Reading an antibody interface with a bacterial NIL domain

The antibody Fv described here covers a mostly helical patch on a bacterial NIL domain-containing protein. Two helices and their neighboring loops present lysines and acidic side chains alongside several aromatic rings, so the surface is part charged and part hydrophobic.

The target sequence: MKRVPARAGRARRGAVTRAKFYLTYPKALVKEPLIYQMSKKFDLGFNVRSASVSEEIGIIALELDGVQDEIDAAVAWFREHGVTVEPIEKNIIE

The starting design: VH: EVQLVQSGAEVKKPGSSVKVSCKASGYNFIYSFMHWVRQAPGQGLEWIGEILPLIDRARYNQKFKDRATLTVDKSTSTAYMELSSLRSEDTAVYYCARMPLDYIQSRLYVWGQGTLVTVSS VL: DIQMTQSPSSVSASVGDRVTITCKASQSINNYLAWYQQKPGKSPKLLIYKAGTLQSGVPSRFSDSGSGTDFTLTISSLQPEDFATYFCQQDVSTPYTFGGGTKVEIK

The predicted pose of the binder on its target:
């Protein structure tokens, strides 16, 4: 699949980046479709890299693609819902 | 405890603009989407758009995209809806609202009291 | 845009009656449907969201059923305070469209 890099001089903010996170769902949230709800509310691509879900806890590795403001807003949104969000190290250093 | 308090009724002439305010209290304003909806007299409800204060990002019903502007003032927890180039068919009650699907806590889903905007020559 | 077709447009009923209101979406909305009650001169009040989840403080005589495209709001035993207009809303995709409303009137 070809990706078109962000063009200099576009009117839109920010370069597209990729970030990975571990999401830890407490018991109250295990059955809630939060990733779907996030995908409706934020201009992001996503990929679920892994999921380990029981009745007591859910642990999901989630990859987000988009401008940094949207990624940050989605992370804040998960945290506001009570999801623990832990960044997985970004491998890009300028 | 959650309240949305809107500015008072307005009477406008065709071609002018109106800016309705919505002061929020009782929740984390900057992390929550704010929606705007209108209801013409004797008519149903029509979604205008939403804004996320955290990143100042709005989405609009395409019908209103060229005339509606949603903004926020984070320091006063106040959302604004401006509608320009007013016509008589824009006569309606305008509501700000917190809507379902964004949050688990049920008490956060409230509507403002509404602001009547009357457009007449 | 997802069209929401609500029926009937009005219903006349007596206290104690079972009232059923339907809402049909032009495409699947899974269970992302909300129901609102609106009394004259007042703002809408959320009753049910995510099809089947009762808002806190809403009496248990209100329930809904359905998924996909066909949804039903039921008031099992109508009370005097239930005479109002009821709206459905989908919140799957923008614009978040509403049904046309159902006015529940005293017979």
């Amino acid at each position: 699949m070809k990706r078109v890099p962000a063009r200099a001089g576009r009117a839109r903010r920010g370069a597209v980046t990729r970030a990975k996170f571990y999401l830890t769902y407490p018991k109250a949230l295990v059955k809630e479709p939060l990733i779907y709800q996030m995908s409706k509310k934020f201009d992001l691509g996503f990929n679920v890299r892994s999921a380990s879900v029981s009745e007591e806890i859910g642990i999901i590795a989630l990859e987000l693609d988009g401008v940094q403001d949207e990624i940050d807003a989605a992370v804040a949104w998960f945290r506001e819902h009570g999801v623990t969000v832990e960044p997985i190290e970004k491998n890009i250093i300028e | 405890e959650v309240q949305l308090v809107q500015s008072g009724a307005e009477v406008k002439k065709p071609g002018s603009s109106v800016k309705v305010s919505c002061k929020a209290s009782g929740y984390n304003f900057i992390y929550s989407f704010m929606h705007w909806v209108r209801q013409a007299p004797g008519q149903g409800l029509e979604w205008i758009g939403e804004i996320l204060p955290l990143i100042d990002r709005a989405r609009y019903n395409q019908k209103f995209k060229d005339r509606a502007t949603l903004t926020v003032d984070k320091s006063t927890s106040t959302a604004y809806m401006e509608l320009s180039s007013l016509r008589s068919e824009d006569t309606a009650v305008y509501y700000c609202a917190r809507m379902p699907l964004d949050y688990i806590q049920s008490r956060l889903y409230v509507w403002g009291q509404g602001t009547l905007v009357t457009v007449s020559s | 845009d997802i069209q929401m077709t609500q029926s009937p447009s009005s219903v006349s009923a007596s206290v104690g009656d079972r009232v059923t209101i339907t809402c049909k979406a032009s495409q699947s909305i899974n269970n992302y449907l909300a129901w609102y009650q609106q009394k004259p001169g007042k703002s809408p009040k959320l009753l049910i969201y995510k099809a089947g989840t009762l808002q806190s403080g809403v009496p248990s005589r209100f329930s809904d059923s359905g998924s996909g495209t066909d949804f039903t709001l039921t008031i099992s035993s109508l009370q005097p305070e239930d005479f109002a207009t009821y709206f459905c809303q989908q919140d799957v995709s923008t614009p978040y469209t509403f049904g046309g409303g159902t006015k529940v009137e005293i017979k």

Every structure below, and every gain, loss or tie in binding, is a computational estimate rather than a measurement. Binder residues are marked VH or VL, and numbering runs sequentially along each chain, not by an antibody scheme.

At the start, target K41 forms salt bridges with VH E50 and VH D102, hydrogen-bonds to VL Y96 and lies against VH F33. CDR-H2 reaches from there to the helix bearing target E70, while CDR-H3 meets target H81. Each variant is built on the running best, initially this design, and compared with it.

The VH D102F variant is predicted to engage the target less strongly than the running best does. The CDR-H3 aspartate pairs with target K41, and with phenylalanine in its place the binder cannot be positioned reliably. Losing a salt bridge with no other change to compensate is a plausible cause. The starting design stays.

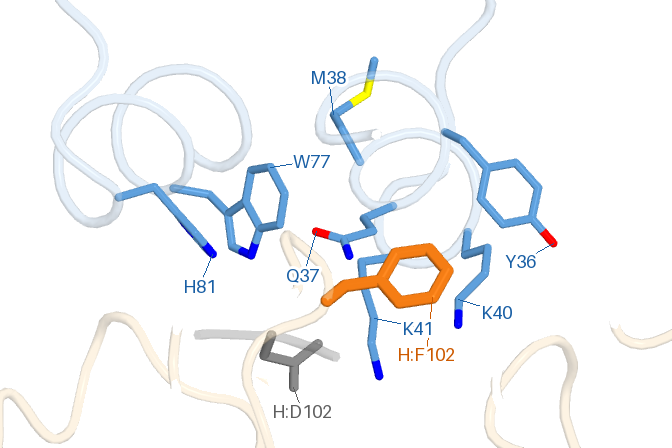
VH D102F is laid onto the earlier pose, with the old side chain gray, the new one orange and target residues, including K41, W77 and H81, blue. In every panel, a dashed line is a polar contact in that particular model; the text counts only contacts that most of the models share.

As a variant of the running best, VH R59F+Y103S is a far weaker predicted binder. VH R59, in CDR-H2, hydrogen-bonds to the backbone of target K40 and K41 and pairs with target D43, while VH Y103, in CDR-H3, rests against target H81. Phenylalanine cannot make those polar bonds, and serine offers little packing surface. No dependable pose emerges, and either swap could be responsible.

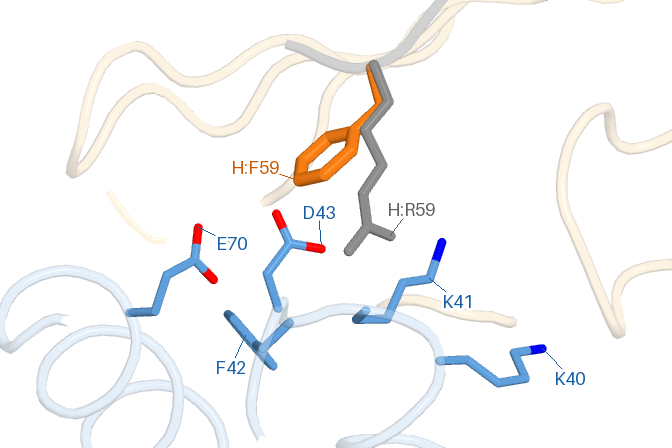
VH R59F is overlaid on the earlier pose beside target K40, K41 and D43.

Against the target, VL Y32R makes for an essentially unchanged binder in the prediction. The CDR-L1 tyrosine lies against target Y36, whereas arginine only grazes target Q37. That ring contact seems to contribute little here, and arginine brings no evident benefit, so the swap is not kept.

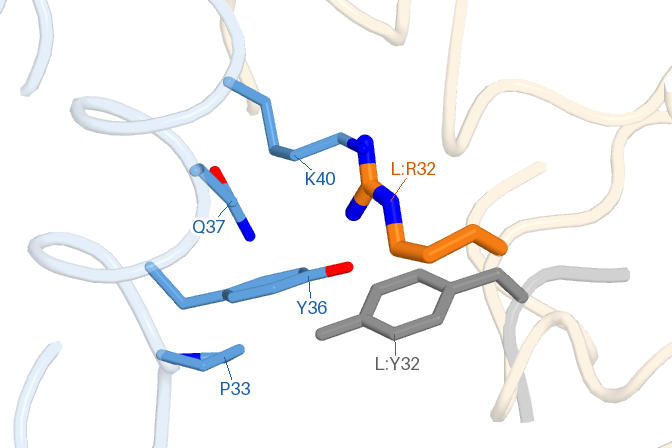
VL Y32R is shown with target Y36, Q37 and K40.

When VH D102F+VL Y32E is modeled, the complex is stabilized, and this becomes the running best. The binder shifts on the target. VH F102 gives up the salt bridge to target K41, settles against target W77 and E80, and makes a backbone hydrogen bond with target H81. VL E32 keeps contact with target Y36 while adding hydrogen bonds to target Y36 and Q37 and a salt bridge to target K40.

Elsewhere, VH L101 picks up target F42 and W77, and VH R57 meets target D43, while VH Y31 leaves target A76 and VH R59 loses its packing against target K41. Since VH D102F alone fares worse, the glutamate may support a pose in which the phenylalanine is useful. VL Y32E is not tested alone, however, so the gain belongs to the pair.

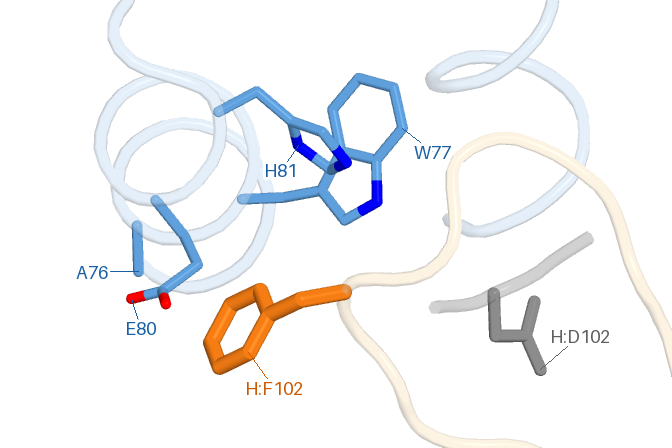
VH D102F is shown near target W77, E80 and H81, with the old binder laid onto the new pose.

Within the binder, the VH A58T+VL V92E change sharply decreases predicted affinity. Both original residues are peripheral: VH A58 in CDR-H2 brushes target R10, and VL V92 in CDR-L3 brushes target Y36 and K40. The variant has no trustworthy placement, and such light contacts do not explain the loss. Both swaps are dropped.

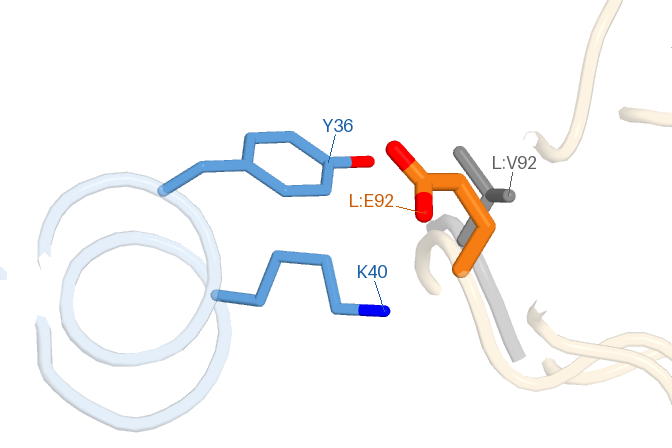
VL V92E is overlaid on the earlier pose next to target Y36 and K40.

The VH M99E variant is predicted to engage the target more strongly than the running best does, and replaces it. The CDR-H3 methionine hardly reaches target K41, but glutamate forms a salt bridge with it, and VH L52 gains packing against target F42. The likely benefit is that this lysine, having lost VH D102, receives an acidic partner from another position.

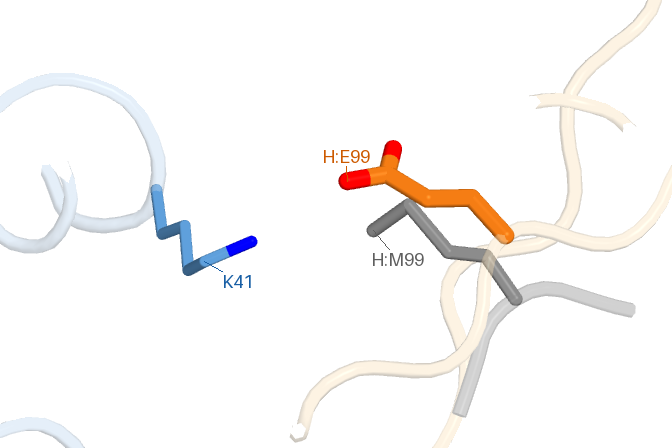
VH M99E is shown with target K41.

As a variant of the running best, VH F33D+F102R is expected to bind far more weakly. VH F33 in CDR-H1 lies along target K41, and VH F102 covers target W77 and E80. Charged replacements might look complementary to that lysine and glutamate, yet the binder's position becomes uncertain. Lost aromatic packing is a reasonable explanation, though the two swaps cannot be separated.

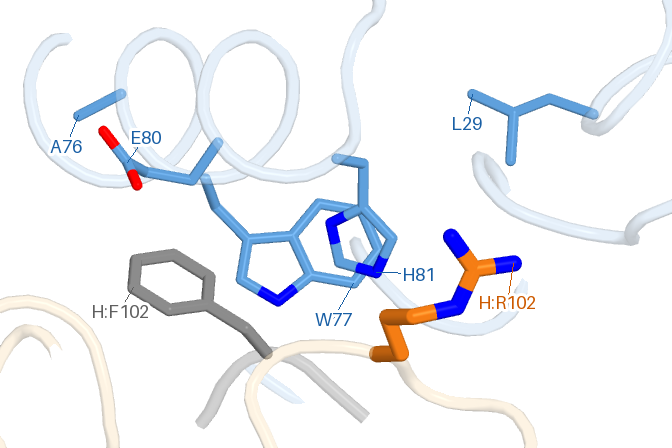
VH F102R is shown among target W77, E80 and H81.

Against the target, VH L54Y+D56K makes for a much worse predicted binder. In CDR-H2, VH L54 only skims target A73, and tyrosine fits against both target A73 and A76. VH D56 lightly touches target R13, whereas lysine finds no lasting partner. VH Y31 gains contact with target A76 and E80, but VH L101 loses its packing against target F42 and its backbone bond to target W77, and VH R57 no longer rests on target D43. The new contacts may come at the expense of more valuable ones.

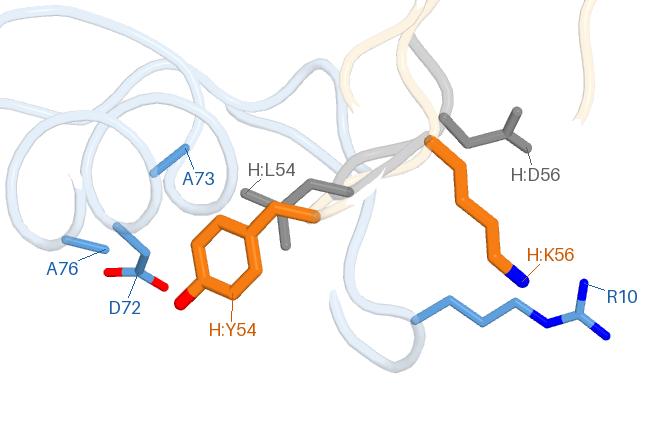
VH L54Y+D56K is shown with target R10, D72, A73 and A76.

When VH S106G is modeled, the complex is about as stable as before. Serine and glycine at this CDR-H3 position both make only glancing contact with target K41, suggesting that the hydroxyl does little. The running best keeps its serine.

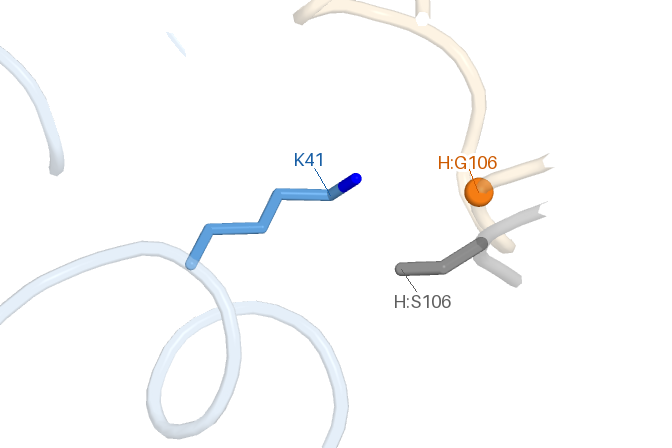
VH S106G is shown beside target K41.

Within the binder, the VH R59Y change greatly decreases predicted affinity. Arginine bonds to the backbone of target K40 and K41 while pairing with target D43, and tyrosine yields no convincing pose. This single swap shows the position matters in its own right, probably because a neutral ring cannot reproduce arginine's charge and spread of hydrogen-bond donors.

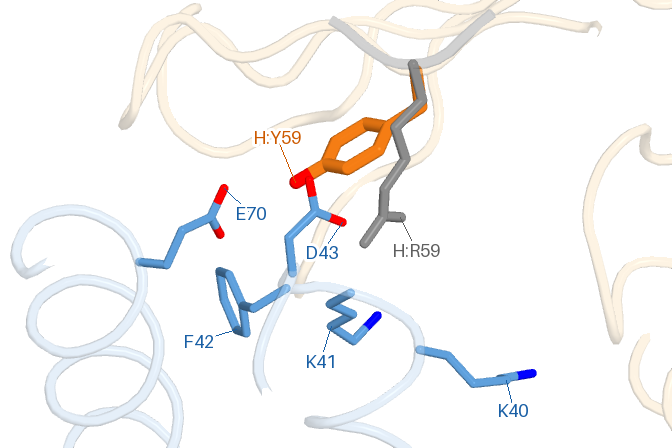
VH R59Y is laid onto the earlier pose near target K40, K41 and D43.

The VH R59K variant is predicted to engage the target far less strongly than the running best does. Lysine preserves the salt bridge to target D43 but loses the hydrogen bonds to the backbone of target K40 and K41. VH R57 also parts from the like-charged target R13. Positive charge alone appears insufficient at VH 59, which points to the bonding geometry of the guanidinium group.

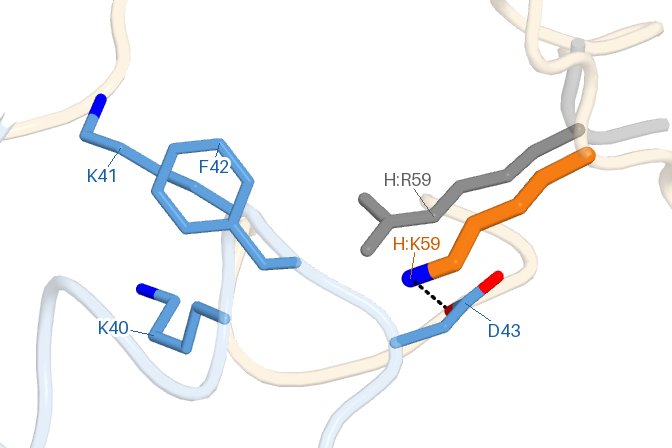
VH R59K is shown with target K40, K41, F42 and D43.

As a variant of the running best, VH L101N+Y103I is a much weaker binder in the calculation. In CDR-H3, VH L101 sits against target F42 and W77 and has a backbone hydrogen bond to the latter, while VH Y103 has one to target K41. The variant cannot be placed with confidence. Polar asparagine may suit the aromatic patch poorly, or branched isoleucine may disturb the loop.

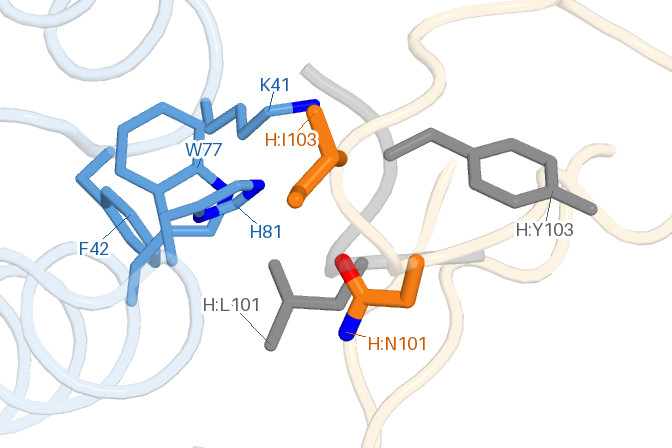
VH L101N+Y103I is overlaid on the earlier pose with target K41, F42, W77 and H81.

Against the target, VH R59K+I104L makes for a far worse predicted binder. The lysine now only brushes target K40 and D43, and VH R57 loses its hold on target D43. VH I104 in CDR-H3 nestles among target E32, L34, Q37 and H81, whereas leucine contacts target W77 and H81. VH R59K is already very costly alone, so this says little about the leucine.

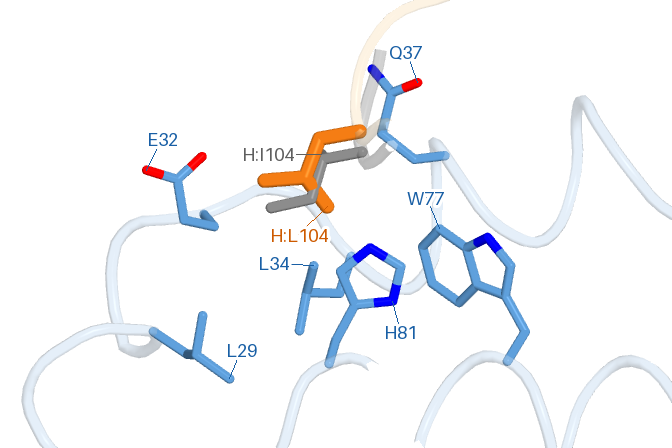
VH I104L is shown among target E32, L34, Q37, W77 and H81.

When VH I55N is modeled, the complex is strongly destabilized. This CDR-H2 isoleucine leans on target D69 and E70, and asparagine leaves the pose unresolved. Acidic residues have carbon atoms to pack against too, and a nonpolar side chain probably covers them better than an amide of similar size.

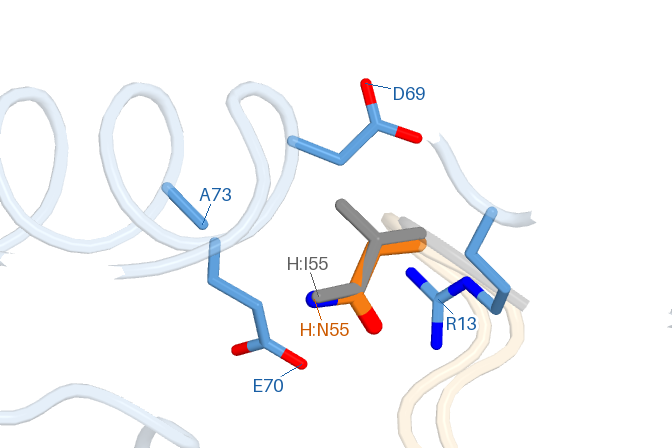
VH I55N is laid onto the earlier pose beside target D69, E70 and A73.

Within the binder, the VH I104N change decreases predicted affinity. Asparagine keeps none of the isoleucine's steady contacts with target E32, L34, Q37 and H81. The binder shifts, VH Y103 loses its backbone bond to target K41, and VH R107 comes close to the similarly positive target K40. The isoleucine seems to help seat the loop, and it stays.

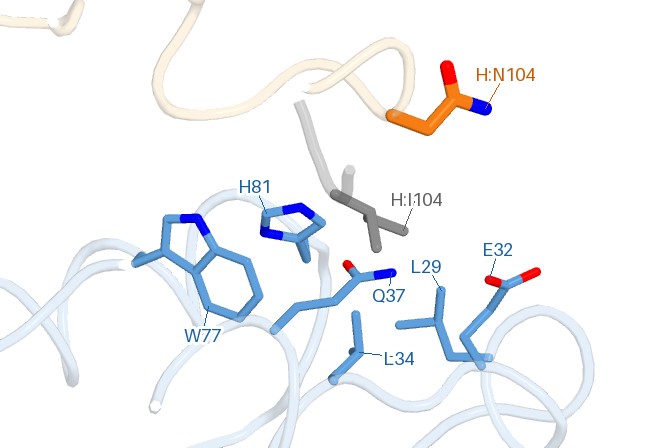
VH I104N is shown with target E32, L34, Q37 and H81.

The VH S106G+Y109D variant is predicted to engage the target more strongly than the running best does, and is carried forward. VH G106 still only grazes target K41, and neither residue at VH 109, also in CDR-H3, touches the target consistently. Elsewhere, VH I104 gains a backbone hydrogen bond to target K41, and VH R57 moves clear of target R13. Because VH S106G alone is neutral, the aspartate probably matters, by itself or with the glycine. Direct contacts do not explain how, though a change in loop shape is possible.

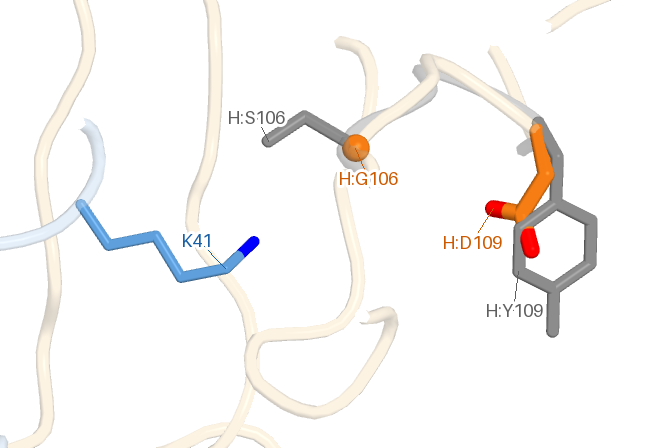
VH S106G+Y109D is shown with target K41.

As a variant of the running best, VH R59E+Y103W is expected to be a far weaker binder. Glutamate removes the arginine's donors for the backbone of target K40 and K41 and would put a negative charge near target D43. Tryptophan adds bulk where VH Y103 has a backbone bond to target K41. No reliable pose results. The earlier swaps make VH 59 the main suspect, leaving the tryptophan's effect unknown.

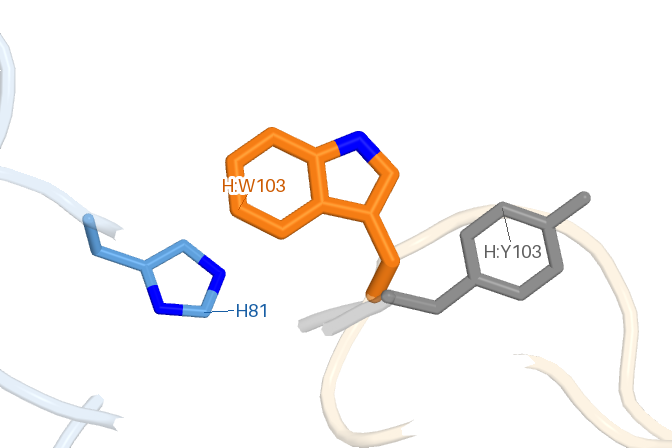
VH Y103W is overlaid on the earlier pose next to target H81.

Against the target, VH F33Y makes for a much worse binder in the prediction. Tyrosine still lies against target K41 and even adds a hydrogen bond to its backbone, but VH L52 loses its packing against target F42. The extra hydroxyl may crowd a closely fitted site, although the contacts only partly explain so large a drop.

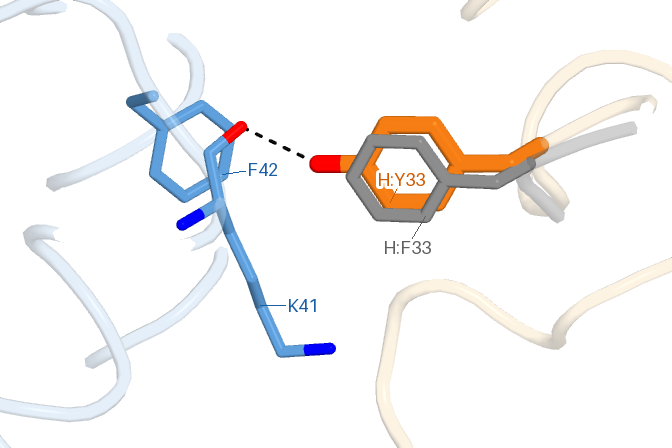
VH F33Y is shown with target K41 and F42.

The best design overall carries VH M99E+D102F+S106G+Y109D and VL Y32E. It is predicted to bind far better than the starting design, and its interface is modeled with confidence.

Its sequence: VH: EVQLVQSGAEVKKPGSSVKVSCKASGYNFIYSFMHWVRQAPGQGLEWIGEILPLIDRARYNQKFKDRATLTVDKSTSTAYMELSSLRSEDTAVYYCAREPLFYIQGRLDVWGQGTLVTVSS VL: DIQMTQSPSSVSASVGDRVTITCKASQSINNELAWYQQKPGKSPKLLIYKAGTLQSGVPSRFSDSGSGTDFTLTISSLQPEDFATYFCQQDVSTPYTFGGGTKVEIK

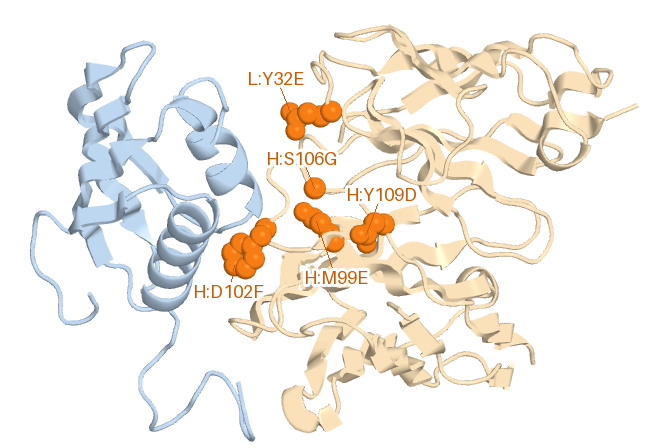
The whole final complex is shown with the target pale blue, the binder pale orange and the side chains that differ from the start as orange spheres.

The predictions favor a binder organized around target K40, K41 and D43. Acidic side chains suit the lysines, with VH E99 pairing with target K41 and VL E32 with target K40. Arginines at VH 57 and VH 59 hold the adjacent target backbone and target D43, and at VH 59 even lysine is a poor substitute.

Around this polar center, the predictions favor nonpolar packing: VH F33 along target K41, VH L52 on target F42, VH I55 against target D69 and E70, and VH L101, F102 and I104 across target F42, W77, H81 and L34. VH F102 is favored together with VL E32, and VH G106 together with VH D109, so each pair is best kept intact. The changes to avoid, on these calculations, are replacing VH R59, putting polar side chains at the packing positions, and adding a hydroxyl or extra bulk that gains a contact while displacing those of its neighbors.